# Editing a nanobody against a thiamin-binding domain

A tyrosine in a loop of the target, with a leucine and an isoleucine nearby, marks the site this nanobody is modelled to cover. The target is a thiamin pyrophosphokinase thiamin-binding domain-containing protein from Candidatus Atribacteria bacterium 4572_76. All structures here are predicted, and the effect of each edit is inferred from computation rather than measured.

Target sequence: MTAFIKEPGLEMGIIEREKIFFRKIGAGLSLIPLDEKVSGVTITGCKYSLEAGSLLRYKTRGISNIIEQEKAVITVENGLLSYVLNNDISSSTIPD

Starting nanobody: QVQLQESGGGLVQAGGSLRLSCAASGRLSSFPNVGWFRQAPGKEREFVAAIEWSGGSTYDADSVKGRFAISRDNAKNTVYLQMNSLKPEDTAVYYCAASGYNVRYESREFYQYWGQGTQVTVSS

A model of the two together, with the target as the first chain:
Amino acid sequence: MTAFIKEPGLEMGIIEREKIFFRKIGAGLSLIPLDEKVSGVTITGCKYSLEAGSLLRYKTRGISNIIEQEKAVITVENGLLSYVLNNDISSSTIPD
Amino acid sequence: QVQLQESGGGLVQAGGSLRLSCAASGRLSSFPNVGWFRQAPGKEREFVAAIEWSGGSTYDADSVKGRFAISRDNAKNTVYLQMNSLKPEDTAVYYCAASGYNVRYESREFYQYWGQGTQVTVSS
Repeated sequence: MTAFIKEPGLEMGIIEREKIFFRKIGAGLSLIPLDEKVSGVTITGCKYSLEAGSLLRYKTRGISNIIEQEKAVITVENGLLSYVLNNDISSSTIPD
Repeated sequence: QVQLQESGGGLVQAGGSLRLSCAASGRLSSFPNVGWFRQAPGKEREFVAAIEWSGGSTYDADSVKGRFAISRDNAKNTVYLQMNSLKPEDTAVYYCAASGYNVRYESREFYQYWGQGTQVTVSS
């Protein structure tokens, strides 16, 4: 399981093995490697898929995605991966 | 969602040149990286070259460095692969691919959109 921080419209945490997001369609999702190499990273339910990819800290601070399905799953085989979920699409209904 | 279509493949003699084109149904400028992979019979699909759309930076595999050049034409929404000094080991199906990830990628698992491929055969 992971430790995380929540603010309005923002969620942050750490993925050791698996993180599942439910009902977050449209949310922005950033994944940041916390180790030099994080391997076996698999992403489903998002706009851009990844299967058993390696994220390297020296190449970038992270990768960005968008959740597109009711269930989005991130798995990691080795290393620590952090995430930032920006769910800033909550209702913008104009009050009467 | 983008559909990619390669063209320009064919039979060419060793030492010759060929230019591949990749056309797209959607704006290629929407993808941080667009590139080329190839797959020879009995081998895994391998990276050839890519262009980072912002800034136009290119990168290529060591096996083709100095011989192949990737380029783009924003107005025509097209990416090209100029292949010079072709060798029989360049024989493969060549695939155009696009990635939504904004990181320099040489591994196929980071590319989400693929064309059908075009055959390049280099005779000795």

Numbering runs sequentially along each chain, without an antibody scheme. Each variant is compared with the parent sequence, the best design so far.

At the start, CDR3 makes the main contacts. Nanobody Y101 rests against target Y48, S49 and I63, and hydrogen-bonds to N65 and the backbone of Y48 and S49. Nanobody V103 meets target T60, E109 meets L50 and G53, and F110 meets L50 and L55. Nanobody Q112 lies against target Y48 and hydrogen-bonds to the S49 backbone.

## G100L, Y101E and R104S

What happens when G100L, Y101E and R104S reshape CDR3? The variant ranks far lower, and the parent sequence stays. It has no reliable placement on the target, so only the old contacts can guide us. G100 and R104 merely graze target Y48 and K59, but Y101 is well embedded. Putting a charge where its ring meets target Y48 and I63 is one plausible cost.

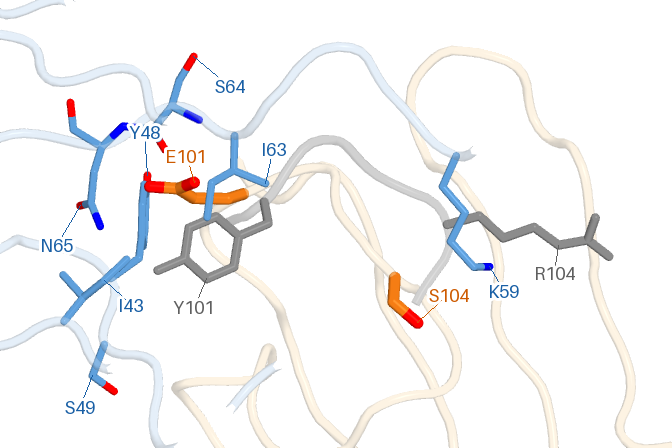
Y101E and R104S laid onto the earlier pose near target Y48, K59 and I63, with old side chains gray, new ones orange and target residues blue. Only one of the repeated predictions is pictured each time, with dashes for its possible hydrogen bonds; the text follows the consensus of the predictions, so the two can differ.

## G100Y and Y101W

How does the aromatic pair G100Y and Y101W fare? It is predicted to diminish binding sharply and is dropped. The model cannot settle on a pose. Tryptophan is bulkier than Y101 and lacks its hydroxyl, while tyrosine at 100 adds a ring beside target Y48. Either could crowd the site.

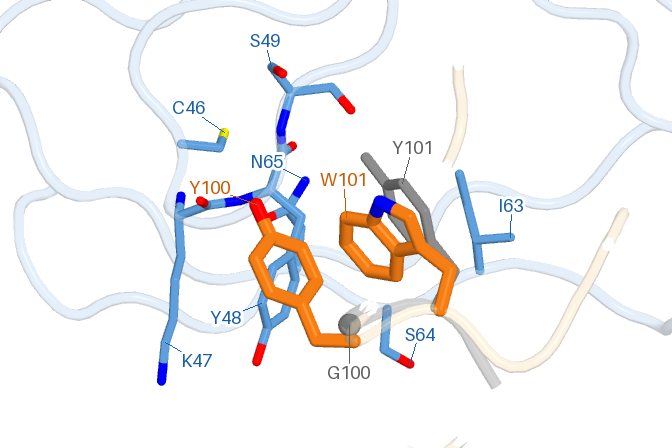
Y101W and G100Y laid onto the earlier pose beside target Y48, S49 and I63.

## G100L and E109N

What do G100L and E109N do together? They rank far worse and are discarded. Y101 is untouched, yet the pose becomes uncertain. Asparagine shortens the side chain that lay against target L50 and G53. Leucine may restrict a backbone that needs glycine's flexibility, though the two effects cannot be separated.

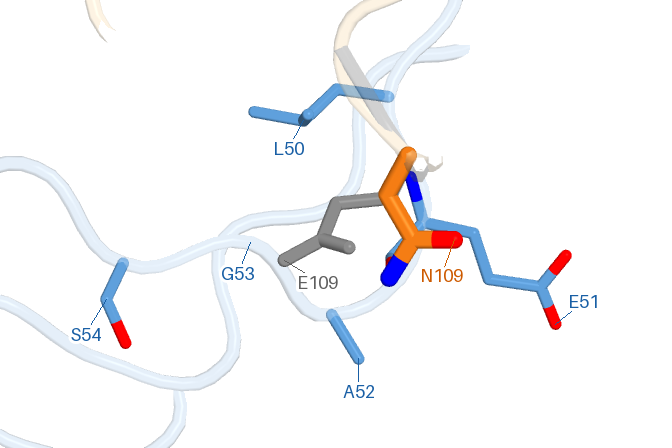
E109N laid onto the earlier pose near target L50, E51 and G53.

## Y101W and Y113T

What if Y101W comes with Y113T? The pair is predicted to be very harmful, so the parent sequence stands. No dependable complex emerges. Y113 only brushes target K47 and Y48, which makes the larger ring at 101 the readier suspect, although Y113 could also support the nanobody's own loop.

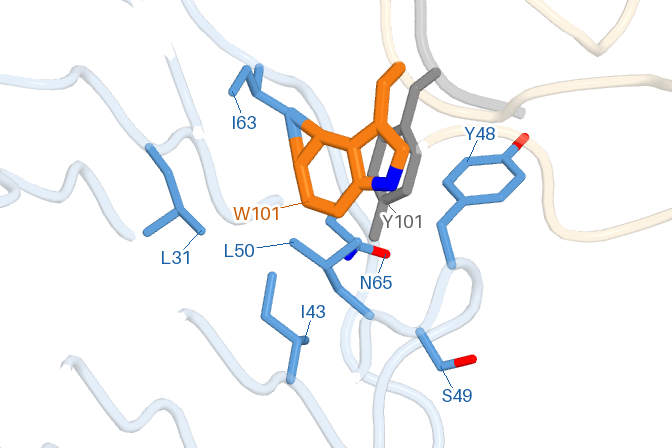
Y101W with target Y48, L50, I63 and N65.

## Y101T and E109T

How do two threonines, Y101T and E109T, compare with the originals? This variant ranks much lower and is set aside, with no trustworthy pose. Threonine has a hydroxyl but probably cannot span target Y48 and I63 as tyrosine does. The contact of E109 with target L50 and G53 may suffer too.

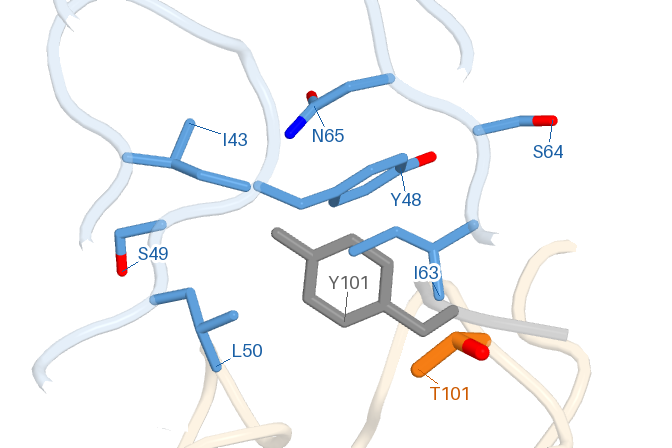
Y101T laid onto the earlier pose among target Y48, S49, I63 and N65.

## V103A and R104Y

What follows from V103A and R104Y? The variant ranks higher and becomes the parent sequence. Alanine keeps valine's contact with target T60. Where R104 only skimmed target K59, Y104 nestles against L55, K59, T60 and I63 and hydrogen-bonds to the L56 backbone. Nanobody E106 also gains a salt bridge with target K59, and F110 reaches I63.

Tyrosine suits a greasy patch edged by free backbone groups, and removing a positive charge near K59 may help. The contacts point to R104Y, but neither edit is tested alone.

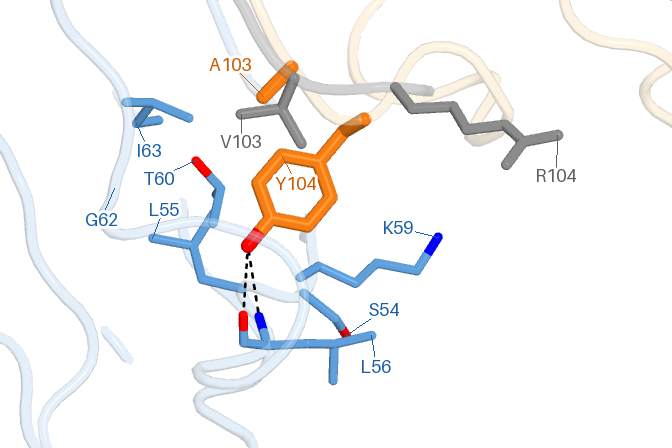
R104Y and V103A beside target L55, L56, K59, T60 and I63.

## P32R and Y101F

What is the effect of P32R in CDR1 with Y101F in CDR3? The pair is predicted to boost binding, and both edits carry forward. F101 gives up tyrosine's hydrogen bonds, keeps its contacts with target Y48, S49 and I63, and adds L50. This suggests that the ring's fit matters more than the hydroxyl. Position 32 has no consistent target contact before or after, so its share is unclear.

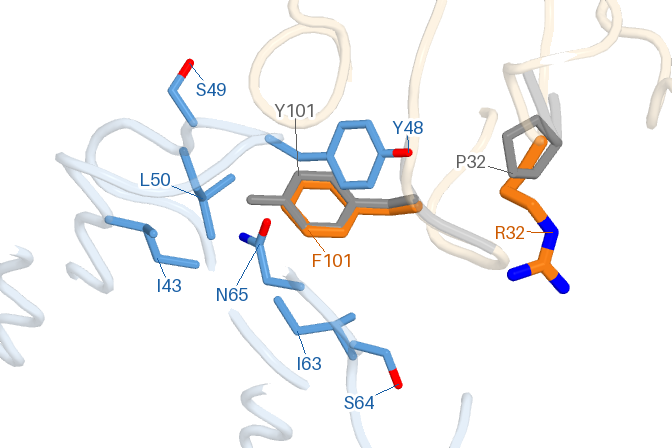
Y101F and P32R, with target Y48, L50, I63 and N65.

## S30D, S107D and E109V

Where do S30D, S107D and E109V leave the design? It ranks better, and all three join the parent sequence. Position 30 still just brushes target Y48, and 107 makes no lasting contact. E109 by now only skirts target S49 to G53, and valine is similarly peripheral. Nanobody F31, however, now rests against target Y48.

Removing a negative charge near target E51 could help, but these light contacts do not explain the gain well.

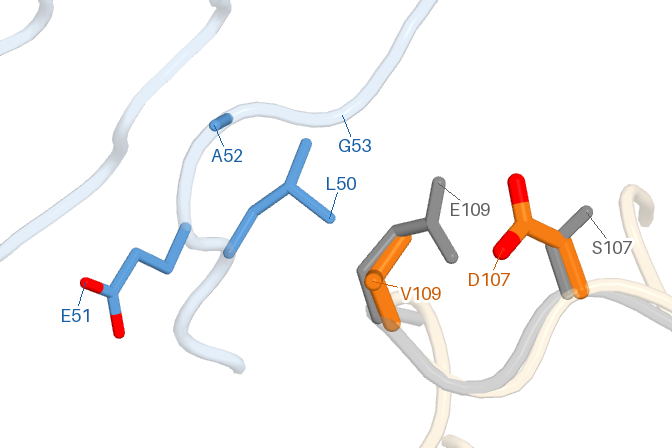
E109V and S107D, with target L50, E51 and G53.

## F101Y and V109D

What comes of restoring tyrosine with F101Y while adding V109D? The variant ranks worse and is not kept. Y101 regains its hydrogen bonds to target N65 and the Y48 and S49 backbone, but loses L50. Nanobody F31 leaves target Y48, and F110 trades G53 for I63. D109 returns an acid to the neighbourhood of target E51, so either edit may be responsible. More hydrogen bonds do not guarantee a higher rank.

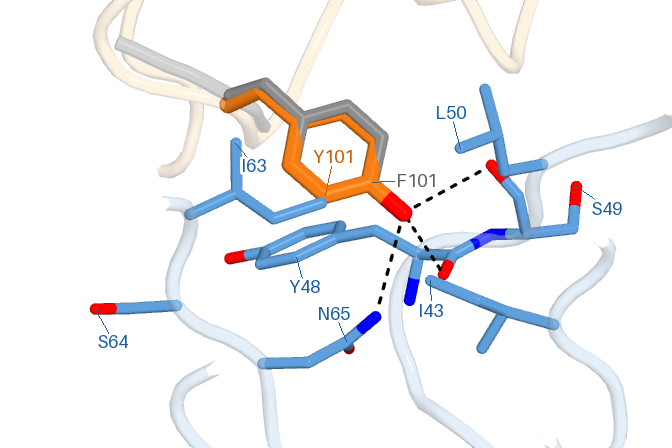
F101Y among target Y48, S49, I63 and N65.

## N102T and E106D

What difference do N102T and E106D make? They are predicted to be harmless, ranking about level, and the parent sequence is retained. N102 lightly touches target T60 and G62, whereas T102 leans on D96. D106 preserves the salt bridge with target K59, suggesting that either acid can reach the flexible lysine.

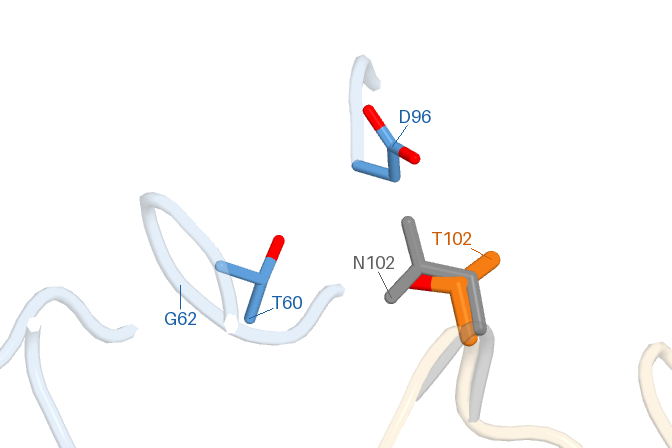
N102T with target T60, G62 and D96.

## G100Y and Q112K

How does the design respond to G100Y and Q112K? It ranks far lower, and neither edit stays. Y100 makes fuller contact with target Y48 than glycine does, but nanobody F31 loses its own contact there. K112 gives up both target Y48 and the hydrogen bond to the S49 backbone, and only grazes K47, a like charge. The new ring apparently fails to repay what its neighbours lose.

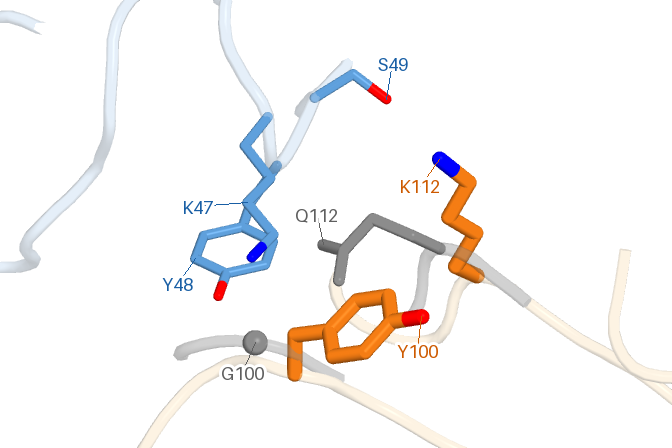
Q112K and G100Y beside target K47, Y48 and S49.

## R32A, G100L and E106K

What about R32A, G100L and E106K combined? They are predicted to diminish binding greatly and are rejected, with the pose left unresolved. In the current parent sequence, R32 forms a salt bridge with target D96, and E106 forms one with K59. Alanine removes the first, and lysine turns the second into likely repulsion. With G100L also present, the cost of the charge changes is unknown.

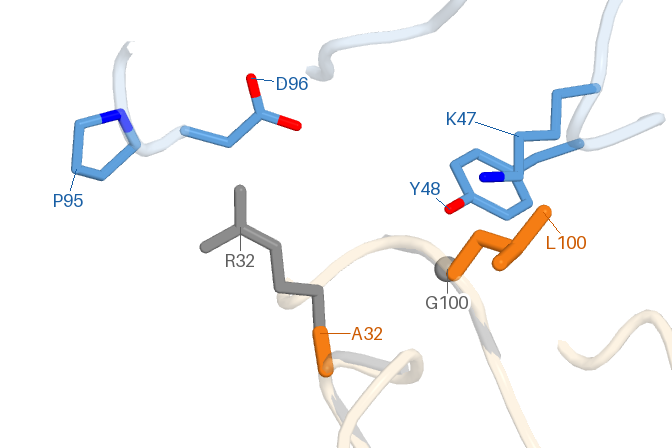
G100L and R32A laid onto the earlier pose near target Y48 and D96.

## G100L, A103Y and E106D

How do G100L, A103Y and E106D work out? The variant ranks much worse and goes no further. Its placement is unreliable. E106D was tolerated alongside N102T, so suspicion falls on the added bulk: leucine beside target Y48, or tyrosine where a small alanine meets target T60.

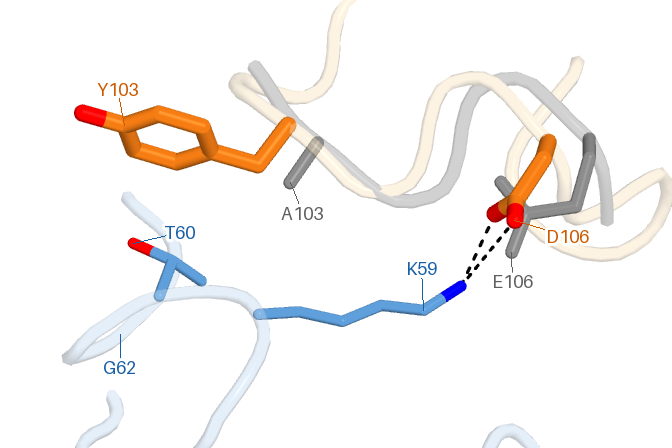
A103Y and E106D with target K59, T60 and G62.

## S99G and R108A

What happens on trimming side chains with S99G and R108A? The rank is essentially unchanged, and the parent sequence remains. Neither position holds a steady target contact before or after, yet the interface shifts. Nanobody R32 gains hydrogen bonds to target S64 and the G62 and S64 backbone. Meanwhile F101 and Y104 lose target I63, and A103 loses T60. These changes may roughly cancel.

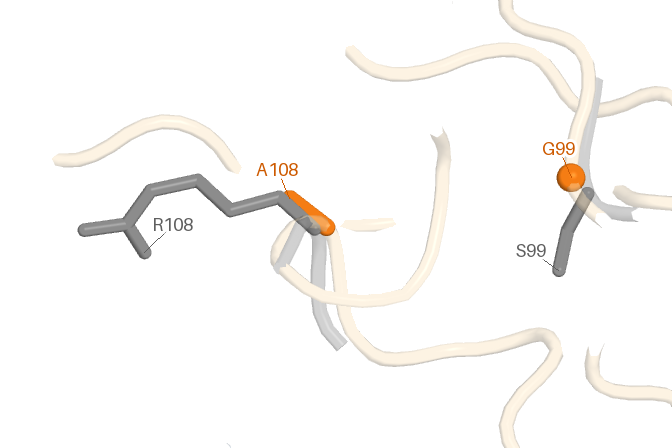
S99G and R108A, with no target residue close enough to be drawn.

## F101I, Y104I and V109Y

What results from F101I, Y104I and V109Y? The set is predicted to be strongly harmful and is left behind, without a credible pose. Isoleucine is hydrophobic, but it lacks the flat face F101 presents to target Y48, L50 and I63. At 104 it probably covers less of target L55, K59 and I63, and it has no hydroxyl. Tyrosine at 109 adds bulk at the rim, to unknown effect.

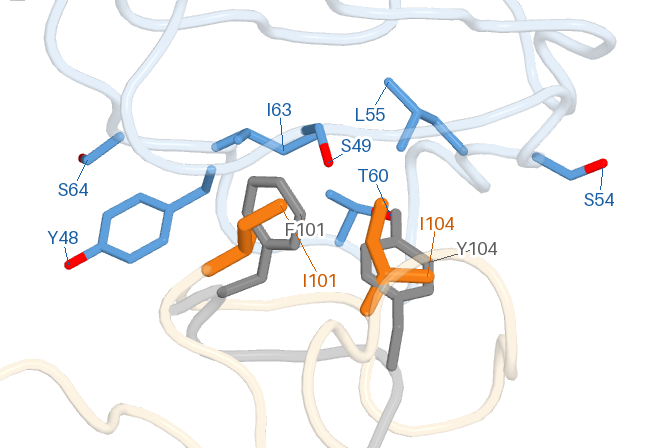
Y104I and F101I with target Y48, L55, T60 and I63.

## F31S and F110K

How does swapping two phenylalanines through F31S and F110K turn out? The variant ranks far below the parent sequence, which stays. The model finds no convincing arrangement. Serine removes the ring against target Y48, and lysine brings a charge to the nonpolar surface of target L50, G53 and L55. Both plausibly cost hydrophobic contact.

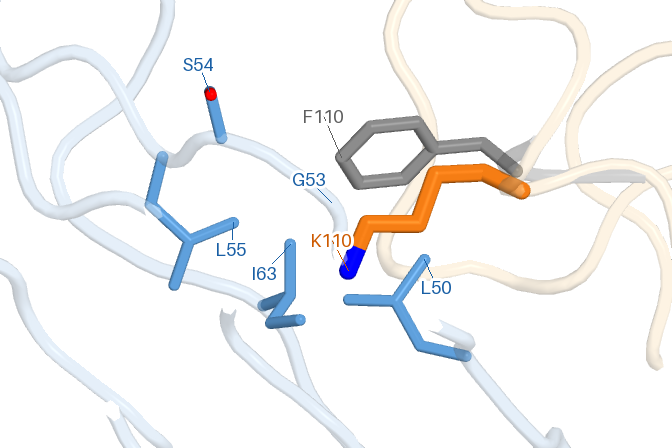
F110K laid onto the earlier pose near target L50, G53 and L55.

## G100Q and Q112E

What do G100Q and Q112E bring? Predicted binding is much diminished, and the edits are dropped. The pose is again in doubt. Glutamate matches Q112 in size but lacks the amide that can donate a hydrogen bond to the target S49 backbone. Glutamine at 100 may also crowd target Y48 or stiffen the loop.

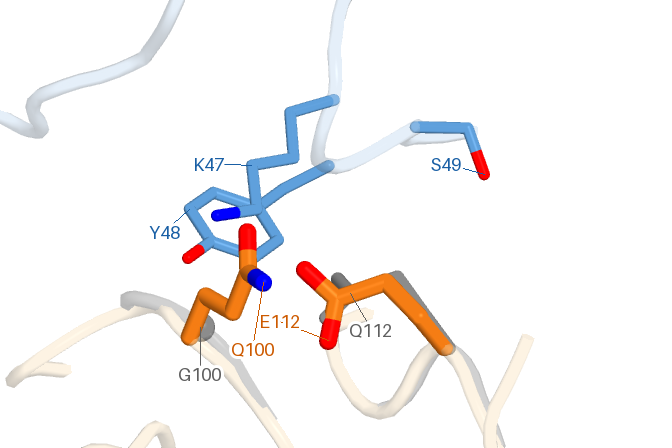
Q112E and G100Q laid onto the earlier pose beside target K47, Y48 and S49.

## What this target wants from a binder

The best design carries S30D, P32R, Y101F, V103A, R104Y, S107D and E109V. It ranks far higher than the start, and its interface is predicted with confidence.

Final nanobody: QVQLQESGGGLVQAGGSLRLSCAASGRLSDFRNVGWFRQAPGKEREFVAAIEWSGGSTYDADSVKGRFAISRDNAKNTVYLQMNSLKPEDTAVYYCAASGFNAYYEDRVFYQYWGQGTQVTVSS

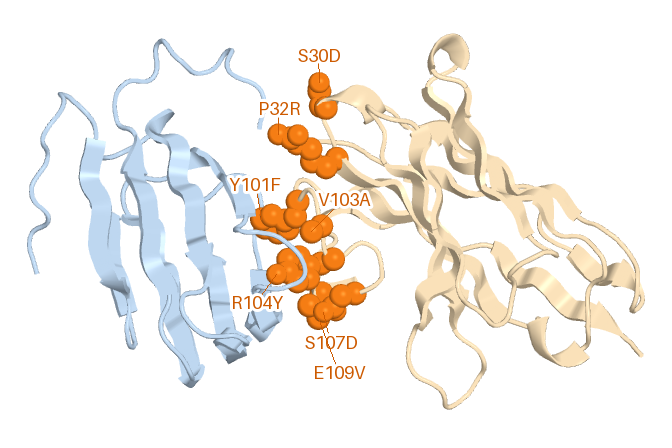
The final complex, with the target pale blue, the nanobody pale orange and the side chains that differ from the start as orange spheres.

The predictions favor aromatic rings over the target's hydrophobic residues. Nanobody F101 covers target Y48, L50 and I63, F31 also meets Y48, and F110 covers L50, G53 and L55. Nanobody Y104 lies across target L55, K59, T60 and I63 and hydrogen-bonds to the L56 backbone.

Around these rings, the favored design has glutamine at 112 for target Y48 and the S49 backbone, arginine at 32 for target D96, and an acid of either length at 106 for target K59. It keeps a small side chain at 103 against target T60 and an uncharged valine at 109 near target E51. Positions 99, 102 and 108 appear more forgiving.

The predictions argue against replacing G100, placing tryptophan or a nonaromatic residue at 101, removing the rings at 31, 104 or 110, and putting a charge at 112. Every variant with such an edit ranks far lower, though each carries other edits too, so the individual penalties remain inferences.